The target is 6-carboxy-5,6,7,8-tetrahydropterin synthase, an enzyme of queuosine biosynthesis. The site is a stretch of exposed beta strands and their flanking loops, with a methionine and a loop tyrosine as prominent features. The binder is an antibody Fv.

Target sequence: MYAVEVRDHIMIAHSFKGAVFGPAQALHGATFVIDAAIMADTLDANAVVVDIGRAHEVLKGVLEPLNYKNLDTIPELAGKNTTTEFLTRHVYDRLAEAARDGKLGREGRDLKAIRVTISESHLARAWYEAPLWPGA

Starting design: VH: EVQLVQSGAEVKKPGESLKISCKGSGYTFTDYWIGWVRQMPGKGLEWMGIIFPDDSITRYSPSFQGQVTISADKSITTAYLQWSSLKASDTAMYYCARLKIPESSLDLDLWGQGTLVTVSS VL: DIVMTQTPLSSPVTLGQPASISCRSSQSINPKQAFTGVSWLQQRPGQPPRLLIYETSKRASGVPDRFSGSGAGTDFTLKISRVEAEDVGVYYCMQFHNEAATFGGGTKVEIK

In silico complex, binder last:
Amino acid sequence: MYAVEVRDHIMIAHSFKGAVFGPAQALHGATFVIDAAIMADTLDANAVVVDIGRAHEVLKGVLEPLNYKNLDTIPELAGKNTTTEFLTRHVYDRLAEAARDGKLGREGRDLKAIRVTISESHLARAWYEAPLWPGA
Amino acid sequence: EVQLVQSGAEVKKPGESLKISCKGSGYTFTDYWIGWVRQMPGKGLEWMGIIFPDDSITRYSPSFQGQVTISADKSITTAYLQWSSLKASDTAMYYCARLKIPESSLDLDLWGQGTLVTVSS
Amino acid sequence: DIVMTQTPLSSPVTLGQPASISCRSSQSINPKQAFTGVSWLQQRPGQPPRLLIYETSKRASGVPDRFSGSGAGTDFTLKISRVEAEDVGVYYCMQFHNEAATFGGGTKVEIK
């Protein structure tokens, strides 16, 4: 299986509910580094998985609604603990939709899976990976 | 000690290339963005752009897009500002600054000492 | 783009007396944006800028308590309760938006 991976960042603020989160219950800021790996069993006619420029554009578009925002104020995220793990799935879902719709510049059926990895620091990261076509 | 140390002053002619440096020490260099700020003689501060040294992702102010190159070498904890062809109007003081994303705010909390670039015939 | 407008351009002040510097943003600080505060920088003669105030009103480490910041919406103020000789310099307000800093034009504080 082949993969191509593109990277971007967001700067956000958020807070968490629950005593387990300690100081993170107060509003605080973070830089998240996002890696999106697009996976396929085959290369296309240009010998790539997808065009890297197109993949960067799509990732940037998925991240733009989050960047420089207080995530607590975004309606679809309000009331939720926007942990690193939670955000991997949030970003995955939007990238997967774009991939299925051919927005990565290749037929969605020719792509196999996406993994989204988010790092808050060089010490730790979380990821979510799933096939684009479940049941296949 | 936590610091940003910039390369020394430069005297150049129009059309020459130049690469100035900003070395970070005393902190984890790859965890913070580095920004560049221009101050023309007798003038205020102008934002040029920002780089995340861990992966070299870069954002330029529209006024400086295509005019300069911002880069970094994380192995030596150094960021760079580069011109391929200097103009007399590039005469200015250039600062690097660390962008800290603290729990409660976004700050340029650490500044280099500045690099004076003089471009004249 | 956001424009930050500072007044006055020059503030000559008698030693030991207060100084007040105003900064106006061309757009209201959006409560949905992260990092919504205004920062203040001090640039002493011949020196690089240094962070003085962040999040509108919080003093950076090592900043004397004679410096205070306030404001909301589009209007922000830096006050020096008793100006000392070491406070001579240029003061800039700053806002960070869309991965870029926007600076005010600067206010020169000097002893008359």
């Amino acid at each position: 299986m082949y993969a191509v991976e593109v990277r971007d960042h967001i700067m956000i603020a958020h807070s968490f509910k629950g005593a387990v989160f300690g100081p993170a219950q107060a509003l605080h800021g973070a830089t998240f580094v996002i890696d999106a790996a697009i996976m396929a069993d085959t290369l296309d006619a240009n010998a790539v998985v997808v065009d890297i420029g197109r993949a960067h554009e799509v990732l940037k578009g998925v991240l733009e609604p989050l960047n420089y925002k207080n995530l607590d104020t975004i309606p679809e995220l309000a009331g939720k603990n926007t942990t690193t793990e939670f955000l991997t799935r949030h970003v995955y879902d939007r990238l997967a939709e774009a991939a299925r719709d051919g927005k990565l510049g290749r037929e969605g059926r020719d792509l196999k899976a996406i993994r989204v990895t988010i790092s808050e620091s060089h010490l730790a990261r979380a990821w979510y990976e799933a096939p684009l076509w479940p049941g296949a | 000690e936590v610091q940003l140390v910039q390369s020394g002053a430069e005297v150049k002619k129009p059309g020459e290339s130049l690469k100035i440096s900003c070395k970070g020490s005393g902190y984890t260099f790859t965890d913070y963005w580095i920004g560049w700020v221009r101050q023309m003689p007798g003038k205020g501060l102008e934002w040029m752009g920002i780089i995340f040294p861990d992966d070299s992702i870069t954002r330029y102010s529209p006024s400086f897009q295509g005019q300069v190159t911002i880069s970094a070498d994380k192995s030596i904890t150094t960021a760079y500002l580069q011109w391929s062809s200097l103009k007399a109007s590039d005469t200015a003081m250039y600062y690097c600054a660390r962008l800290k994303i603290p729990e409660s705010s976004l700050d340029l909390d650490l500044w280099g000492q500045g690099t004076l670039v003089t471009v004249s015939s | 783009d956001i424009v930050m407008t500072q007044t006055p351009l020059s503030s000559p002040v008698t030693l030991g007396q207060p100084a007040s510097i105003s900064c106006r943003s061309s757009q209201s600080i959006n409560p949905k944006q992260a990092f919504t505060g205004v920062s203040w920088l001090q640039q002493r003669p011949g020196q690089p800028p240094r962070l003085l105030i962040y999040e509108t009103s919080k003093r950076a480490s090592g900043v004397p308590d004679r410096f205070s910041g306030s404001g909301a919406g589009t209007d922000f103020t830096l006050k020096i309760s008793r100006v000392e000789a070491e406070d001579v310099g240029v003061y800039y307000c700053m806002q960070f938006h869309n991965e870029a800093a926007t600076f005010g034009g600067g206010t020169k504080v000097e002893i008359k």

The structures and the effect of each mutation are computed, not measured. Numbering runs sequentially along each chain rather than by an antibody scheme. Binder residues are marked heavy or light, and unmarked residues belong to the target. Each candidate is made from and compared with the reference, the best design so far.

At the start, heavy W33, F52 and I57 gather around H9, while heavy D54 and D55 pair with R7 and heavy D31 hydrogen-bonds to H122. Both chains cover M11, and the light chain also holds the loop from Y68 to N70.

## Candidate 1: light N98→F

Light N98→F, in CDR-L3, is predicted to diminish binding and is dropped. The asparagine only grazes Y68. With phenylalanine the complex cannot be placed reliably, so poor accommodation of the large ring is only a possible explanation.

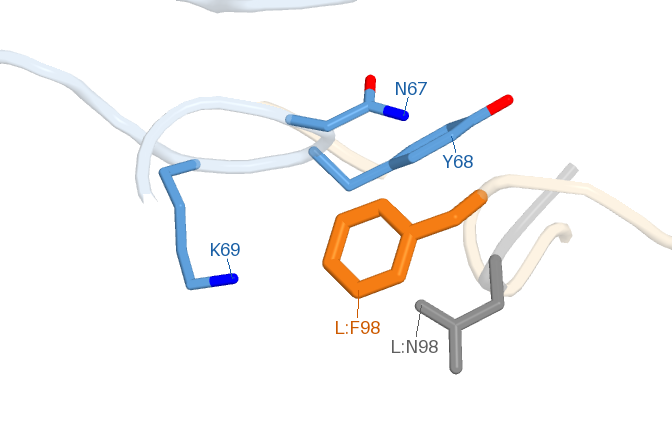
Light N98→F overlaid on the reference pose near N67, Y68 and K69, with the old side chain gray, the new one orange and target residues blue. These views use one predicted model apiece and draw its polar contacts as dashes; the description keeps to bonds found in a majority of the models.

## Candidate 2: light K32→Q

With light K32→Q, in CDR-L1, predicted affinity rises sharply, and this becomes the reference. The backbone hydrogen bond to N70 persists, and where lysine rests against T73, glutamine hydrogen-bonds to that residue's backbone. A neutral amide plausibly suits this spot near K69 better than a positive charge does. The gain comes even though light Q33 loses its packing against K69, and light A34 against Y68.

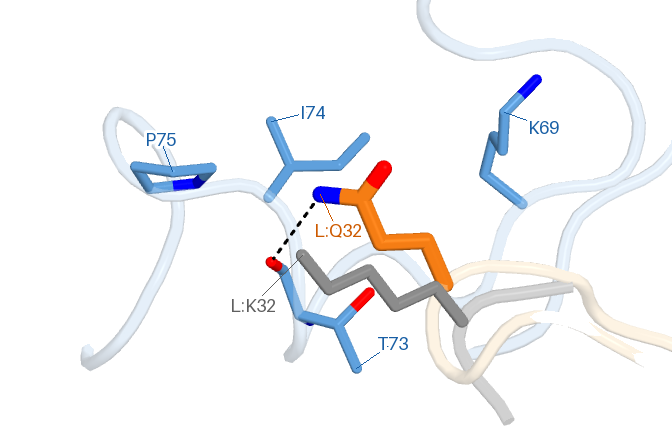
Light K32→Q with target K69, T73, I74 and P75.

## Candidate 3: light H97→Y

Light H97→Y leaves predicted affinity about level and is not kept. Neither ring at this CDR-L3 position makes lasting contact with the target. The hydrogen bonds from heavy E103 to G29 and light Q32 to T73 disappear without evident cost.

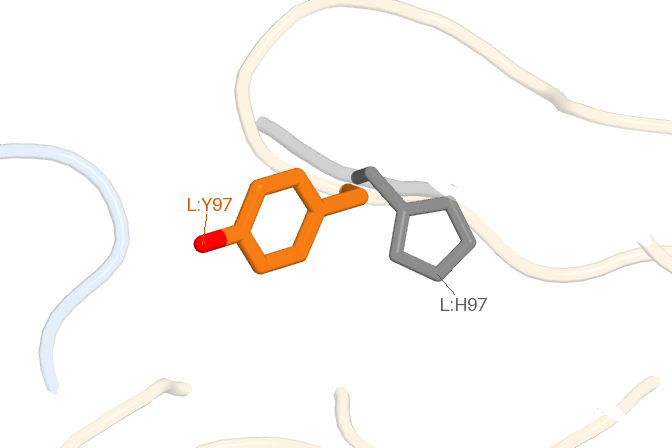
Light H97→Y, with no target residue near enough to draw.

## Candidate 4: light F35→T

The light F35→T candidate is expected to be a much weaker binder, so the reference stands. This CDR-L1 phenylalanine lies against M11 and I12, and the variant has no dependable pose. A small polar threonine probably cannot cover that hydrophobic patch.

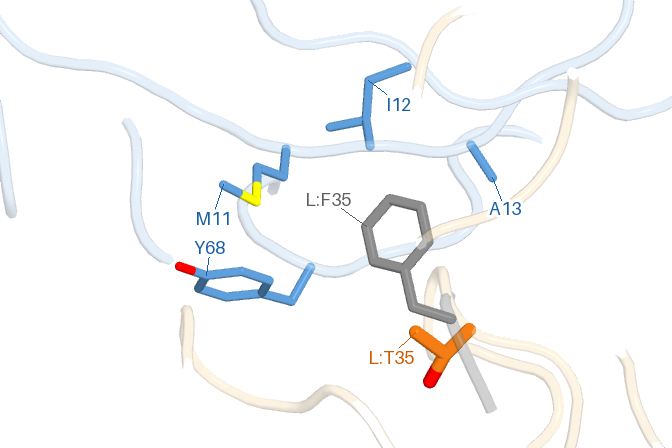
Light F35→T with target M11, I12, A13 and Y68.

## Candidate 5: light N98→D

Light N98→D makes little difference to predicted binding and is set aside. Aspartate sits against Y68 as asparagine does in the reference, and light E99 gains contact with M11. Taken with the phenylalanine result, this suggests that size or polarity matters more here than charge.

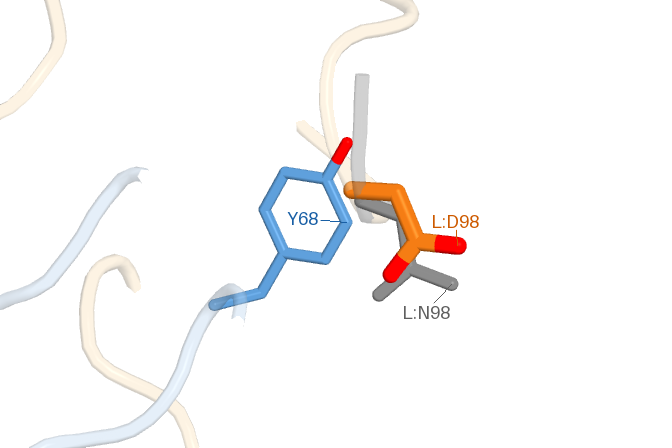
Light N98→D beside target Y68.

## Candidate 6: heavy F52→Y, D54→G and E103→D

When heavy F52→Y and D54→G in CDR-H2 join heavy E103→D in CDR-H3, predicted affinity falls, and none is kept. Tyrosine retains V33 but loses H9, glycine gives up the salt bridge to R7, and aspartate lacks the earlier backbone bond to G29. Heavy L99 also leaves M11. Any of these losses could contribute.

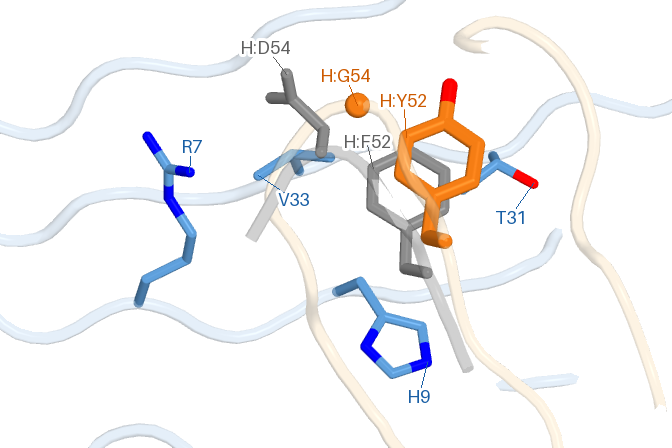
Heavy F52→Y and D54→G with target R7, H9, T31 and V33.

## Candidate 7: light I29→L

Predicted affinity holds steady with light I29→L, and the reference is unchanged. Neither isomer at this CDR-L1 position engages the target consistently. Elsewhere, heavy F52 gains T31 while heavy L99 loses M11.

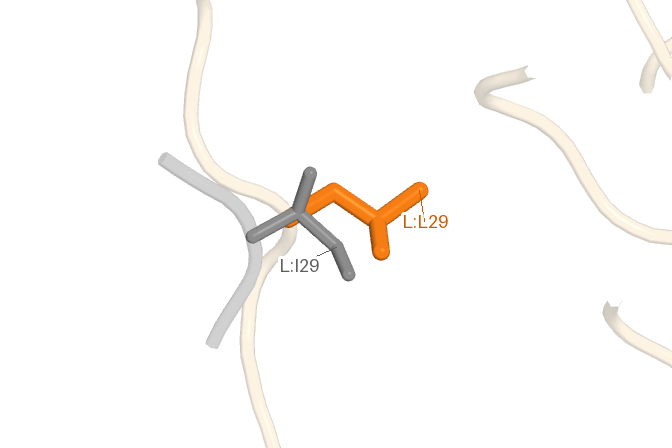
Light I29→L, with no target residue within drawing range.

## Candidate 8: heavy I57→Y

Heavy I57→Y, in CDR-H2, is predicted to boost binding and is carried forward. Both residues lie against H9, but an aromatic ring may offer the histidine a broader face. The candidate improves despite losing the salt bridge from heavy R59 to D8.

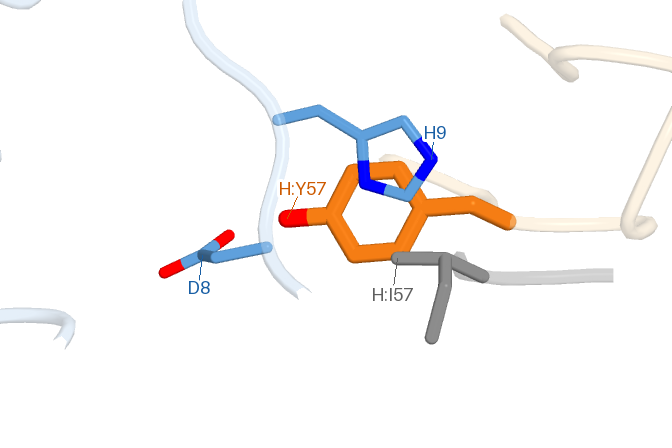
Heavy I57→Y with target D8 and H9.

## Candidate 9: heavy Y57→T, I101→K and S104→V

Together, heavy Y57→T, I101→K and S104→V leave predicted binding much the same and are not adopted. Threonine still meets H9. In CDR-H3, lysine abandons the isoleucine's contacts with M11 and G29 and only brushes E120 and S121, while valine settles against L27, which serine hardly reaches. Heavy W33 loses T31, but salt bridges form from heavy D54 to R7 and heavy R59 to D8, so gains and losses may cancel.

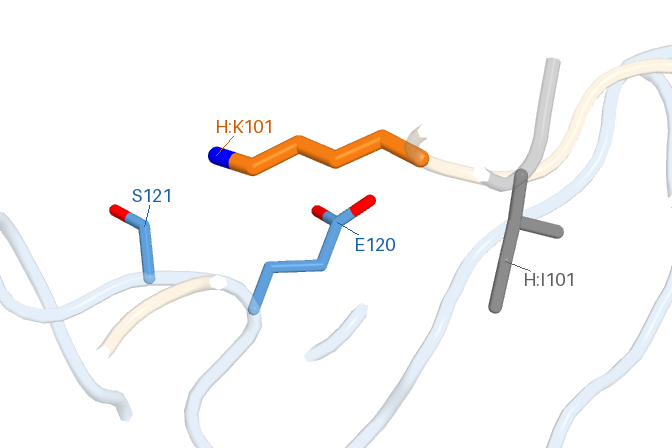
Heavy I101→K near target E120 and S121, with the old binder overlaid on the new pose.

## Candidate 10: heavy D31→I

Heavy D31→I, in CDR-H1, is expected to give a weaker binder and is discarded. Aspartate nestles against S121 and H122 and hydrogen-bonds to both the side chain and backbone of H122. Isoleucine's side chain cannot make those bonds and merely skims E120 and S121, and heavy T28 loses H122 too. Losing this polar anchor probably outweighs the contacts gained by the light chain.

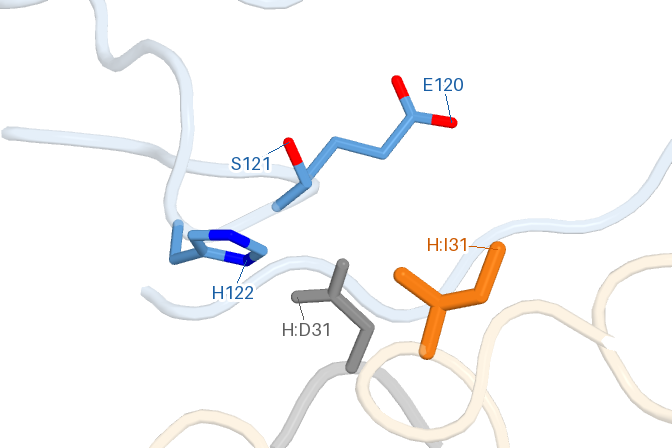
Heavy D31→I with target E120, S121 and H122.

## Candidate 11: heavy I101→L

Heavy I101→L has no clear effect on predicted affinity, so isoleucine stays. Leucine keeps M11 and G29 and extends to A30 and T31, while light E99 gains a hydrogen bond to Y68. Either aliphatic residue seems adequate, and the added contacts bring no evident benefit.

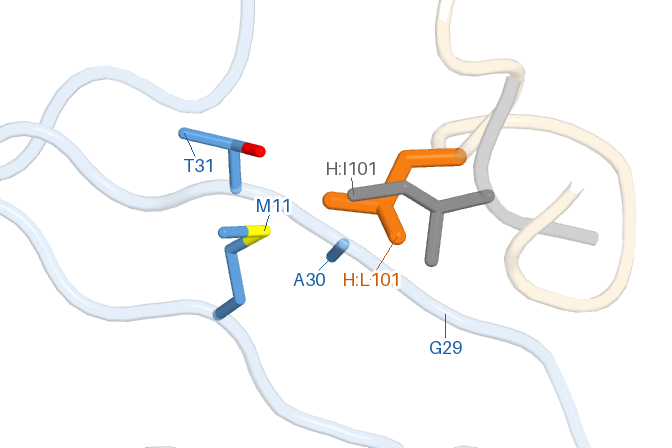
Heavy I101→L with target M11, G29, A30 and T31.

## Candidate 12: heavy E103→A, light Q33→W and light F96→W

With heavy E103→A, light Q33→W and light F96→W, predicted affinity rises, and all three enter the reference. Alanine touches L27 as glutamate does. Light W33 lies against K69, which glutamine scarcely reaches, while light position 96 stays at the fringe of Y68. The backbone of light N98 gains a hydrogen bond to Y68. An indole along the lysine's aliphatic stem is a plausible contributor, but no mutation here is tested alone.

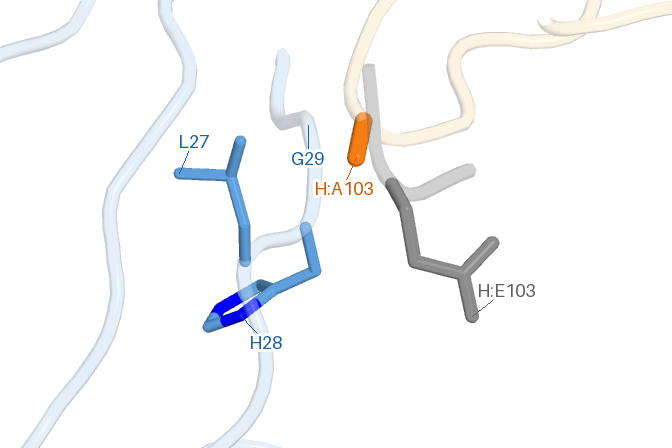
Heavy E103→A with target L27, H28 and G29.

## Candidate 13: heavy F52→Y

On its own, heavy F52→Y is predicted to be neutral for binding, and it is not retained. Tyrosine preserves the contacts with H9 and V33 and adds T31. This suggests that candidate 6 suffers from its other mutations or from their combination.

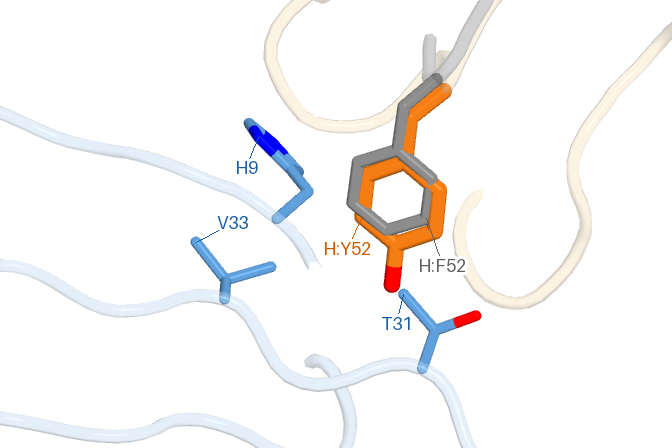
Heavy F52→Y with target H9, T31 and V33.

## Candidate 14: heavy F52→Y, Y57→V and L106→F

Combining heavy F52→Y, Y57→V and L106→F is predicted to diminish binding greatly, and the reference stands. Tyrosine keeps H9 and V33, and valine keeps H9. In CDR-H3, phenylalanine loses the leucine's contact with M11, and light F35 comes away from I12. Extra bulk may disturb the packing around M11, though removing the ring at heavy 57 may also cost something.

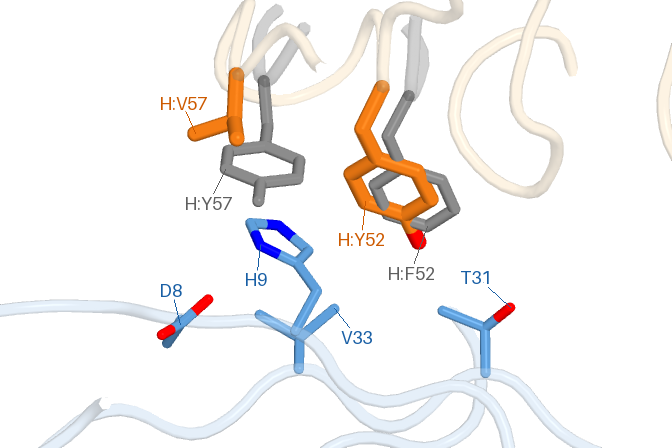
Heavy F52→Y and Y57→V with target D8, H9, T31 and V33.

## Candidate 15: heavy L106→I

The heavy L106→I candidate is expected to be a stronger binder and becomes the reference. Isoleucine makes less contact with M11 than leucine does, and heavy L99 also withdraws from it. The contacts do not explain the gain.

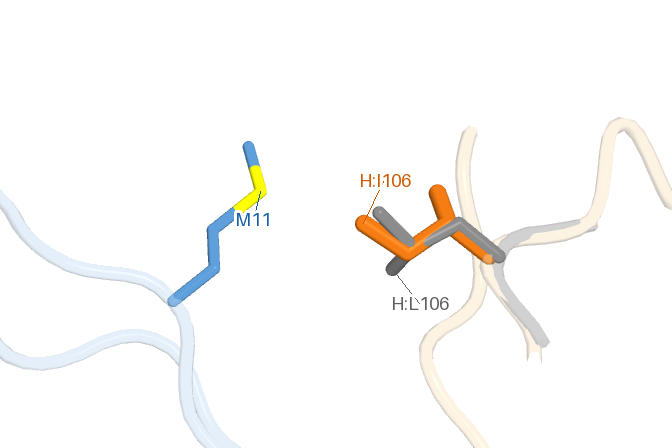
Heavy L106→I beside target M11.

## Candidate 16: heavy D31→L, heavy Y57→Q and light N98→I

With heavy D31→L, heavy Y57→Q and light N98→I, predicted affinity falls steeply, and the set is dropped. The replaced residues engage H122, H9 and Y68 respectively, and the variant cannot be positioned with confidence. Hydrophobic substitutions at heavy 31 and light 98 are also unfavorable in candidates 10 and 1, but each mutation's share here is unknown.

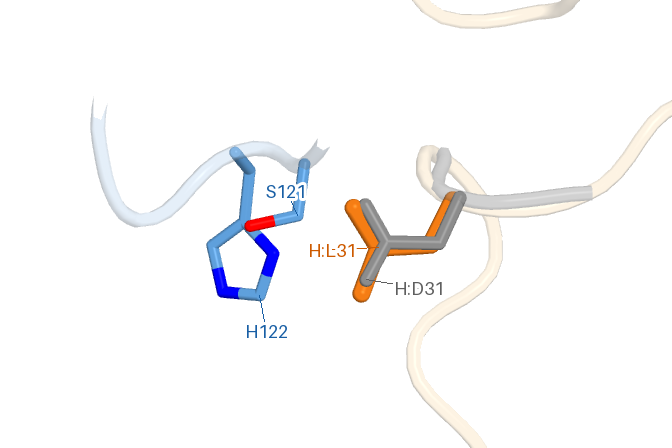
Heavy D31→L overlaid on the reference pose near target S121 and H122.

## Candidate 17: heavy W33→Q, heavy A103→I and light W33→E

Heavy W33→Q, heavy A103→I and light W33→E are expected to make a far weaker binder and are not kept. Heavy W33 spans H9, M11 and T31 and hydrogen-bonds to T31, whereas glutamine only skims H9 and M11. Light E33 loses the tryptophan's hold on K69 despite its complementary charge, and heavy I103 still meets L27. Backbone bonds from heavy P102 to G29 and light N98 to Y68 also go. Removing the large rings is a likely cause, though their effects cannot be separated.

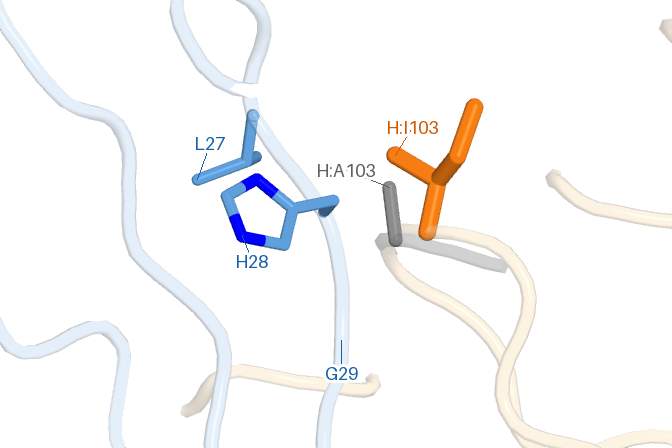
Heavy A103→I with target L27, H28 and G29.

## The resulting design

The best design overall is candidate 15, which carries heavy I57→Y, E103→A and L106→I with light K32→Q, Q33→W and F96→W. Its interface is modelled with confidence, and it is expected to be a far stronger binder than the start.

Final design: VH: EVQLVQSGAEVKKPGESLKISCKGSGYTFTDYWIGWVRQMPGKGLEWMGIIFPDDSYTRYSPSFQGQVTISADKSITTAYLQWSSLKASDTAMYYCARLKIPASSIDLDLWGQGTLVTVSS VL: DIVMTQTPLSSPVTLGQPASISCRSSQSINPQWAFTGVSWLQQRPGQPPRLLIYETSKRASGVPDRFSGSGAGTDFTLKISRVEAEDVGVYYCMQWHNEAATFGGGTKVEIK

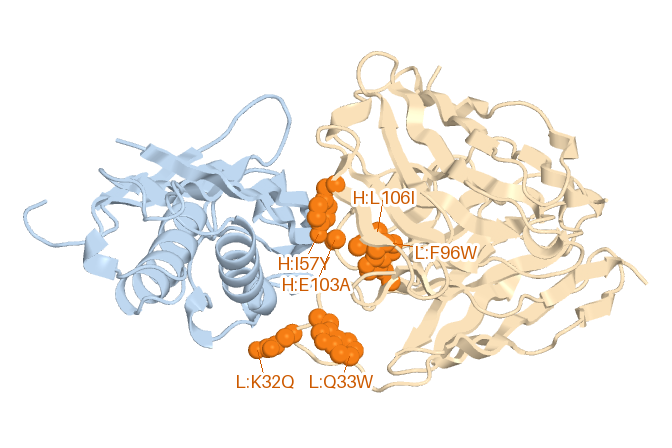
The final complex, with the target pale blue, the binder pale orange and side chains that differ from the start as orange spheres.

## What the target wants

On the strands, the predictions favor aromatic cover: tyrosine at heavy 57 against H9, phenylalanine or tyrosine at heavy 52 across H9 and V33, and phenylalanine at light 35 over M11 and I12. Tryptophan at heavy 33 probably belongs in this group. Near M11, heavy 106 does best with isoleucine, while heavy 101 is more tolerant.

On the loops, they favor hydrogen bonding: aspartate at heavy 31 for H122, glutamine at light 32 beside N70 and T73, and a small polar residue at light 98 by Y68. Tryptophans at light 33 and 96 and alanine at heavy 103 are supported only as a set.

The predictions argue against shrinking light F35, placing hydrophobic residues at heavy 31 or light 98, and replacing several anchoring residues at once. Conservative changes away from the target, as at light 29 and 97, offer no predicted gain.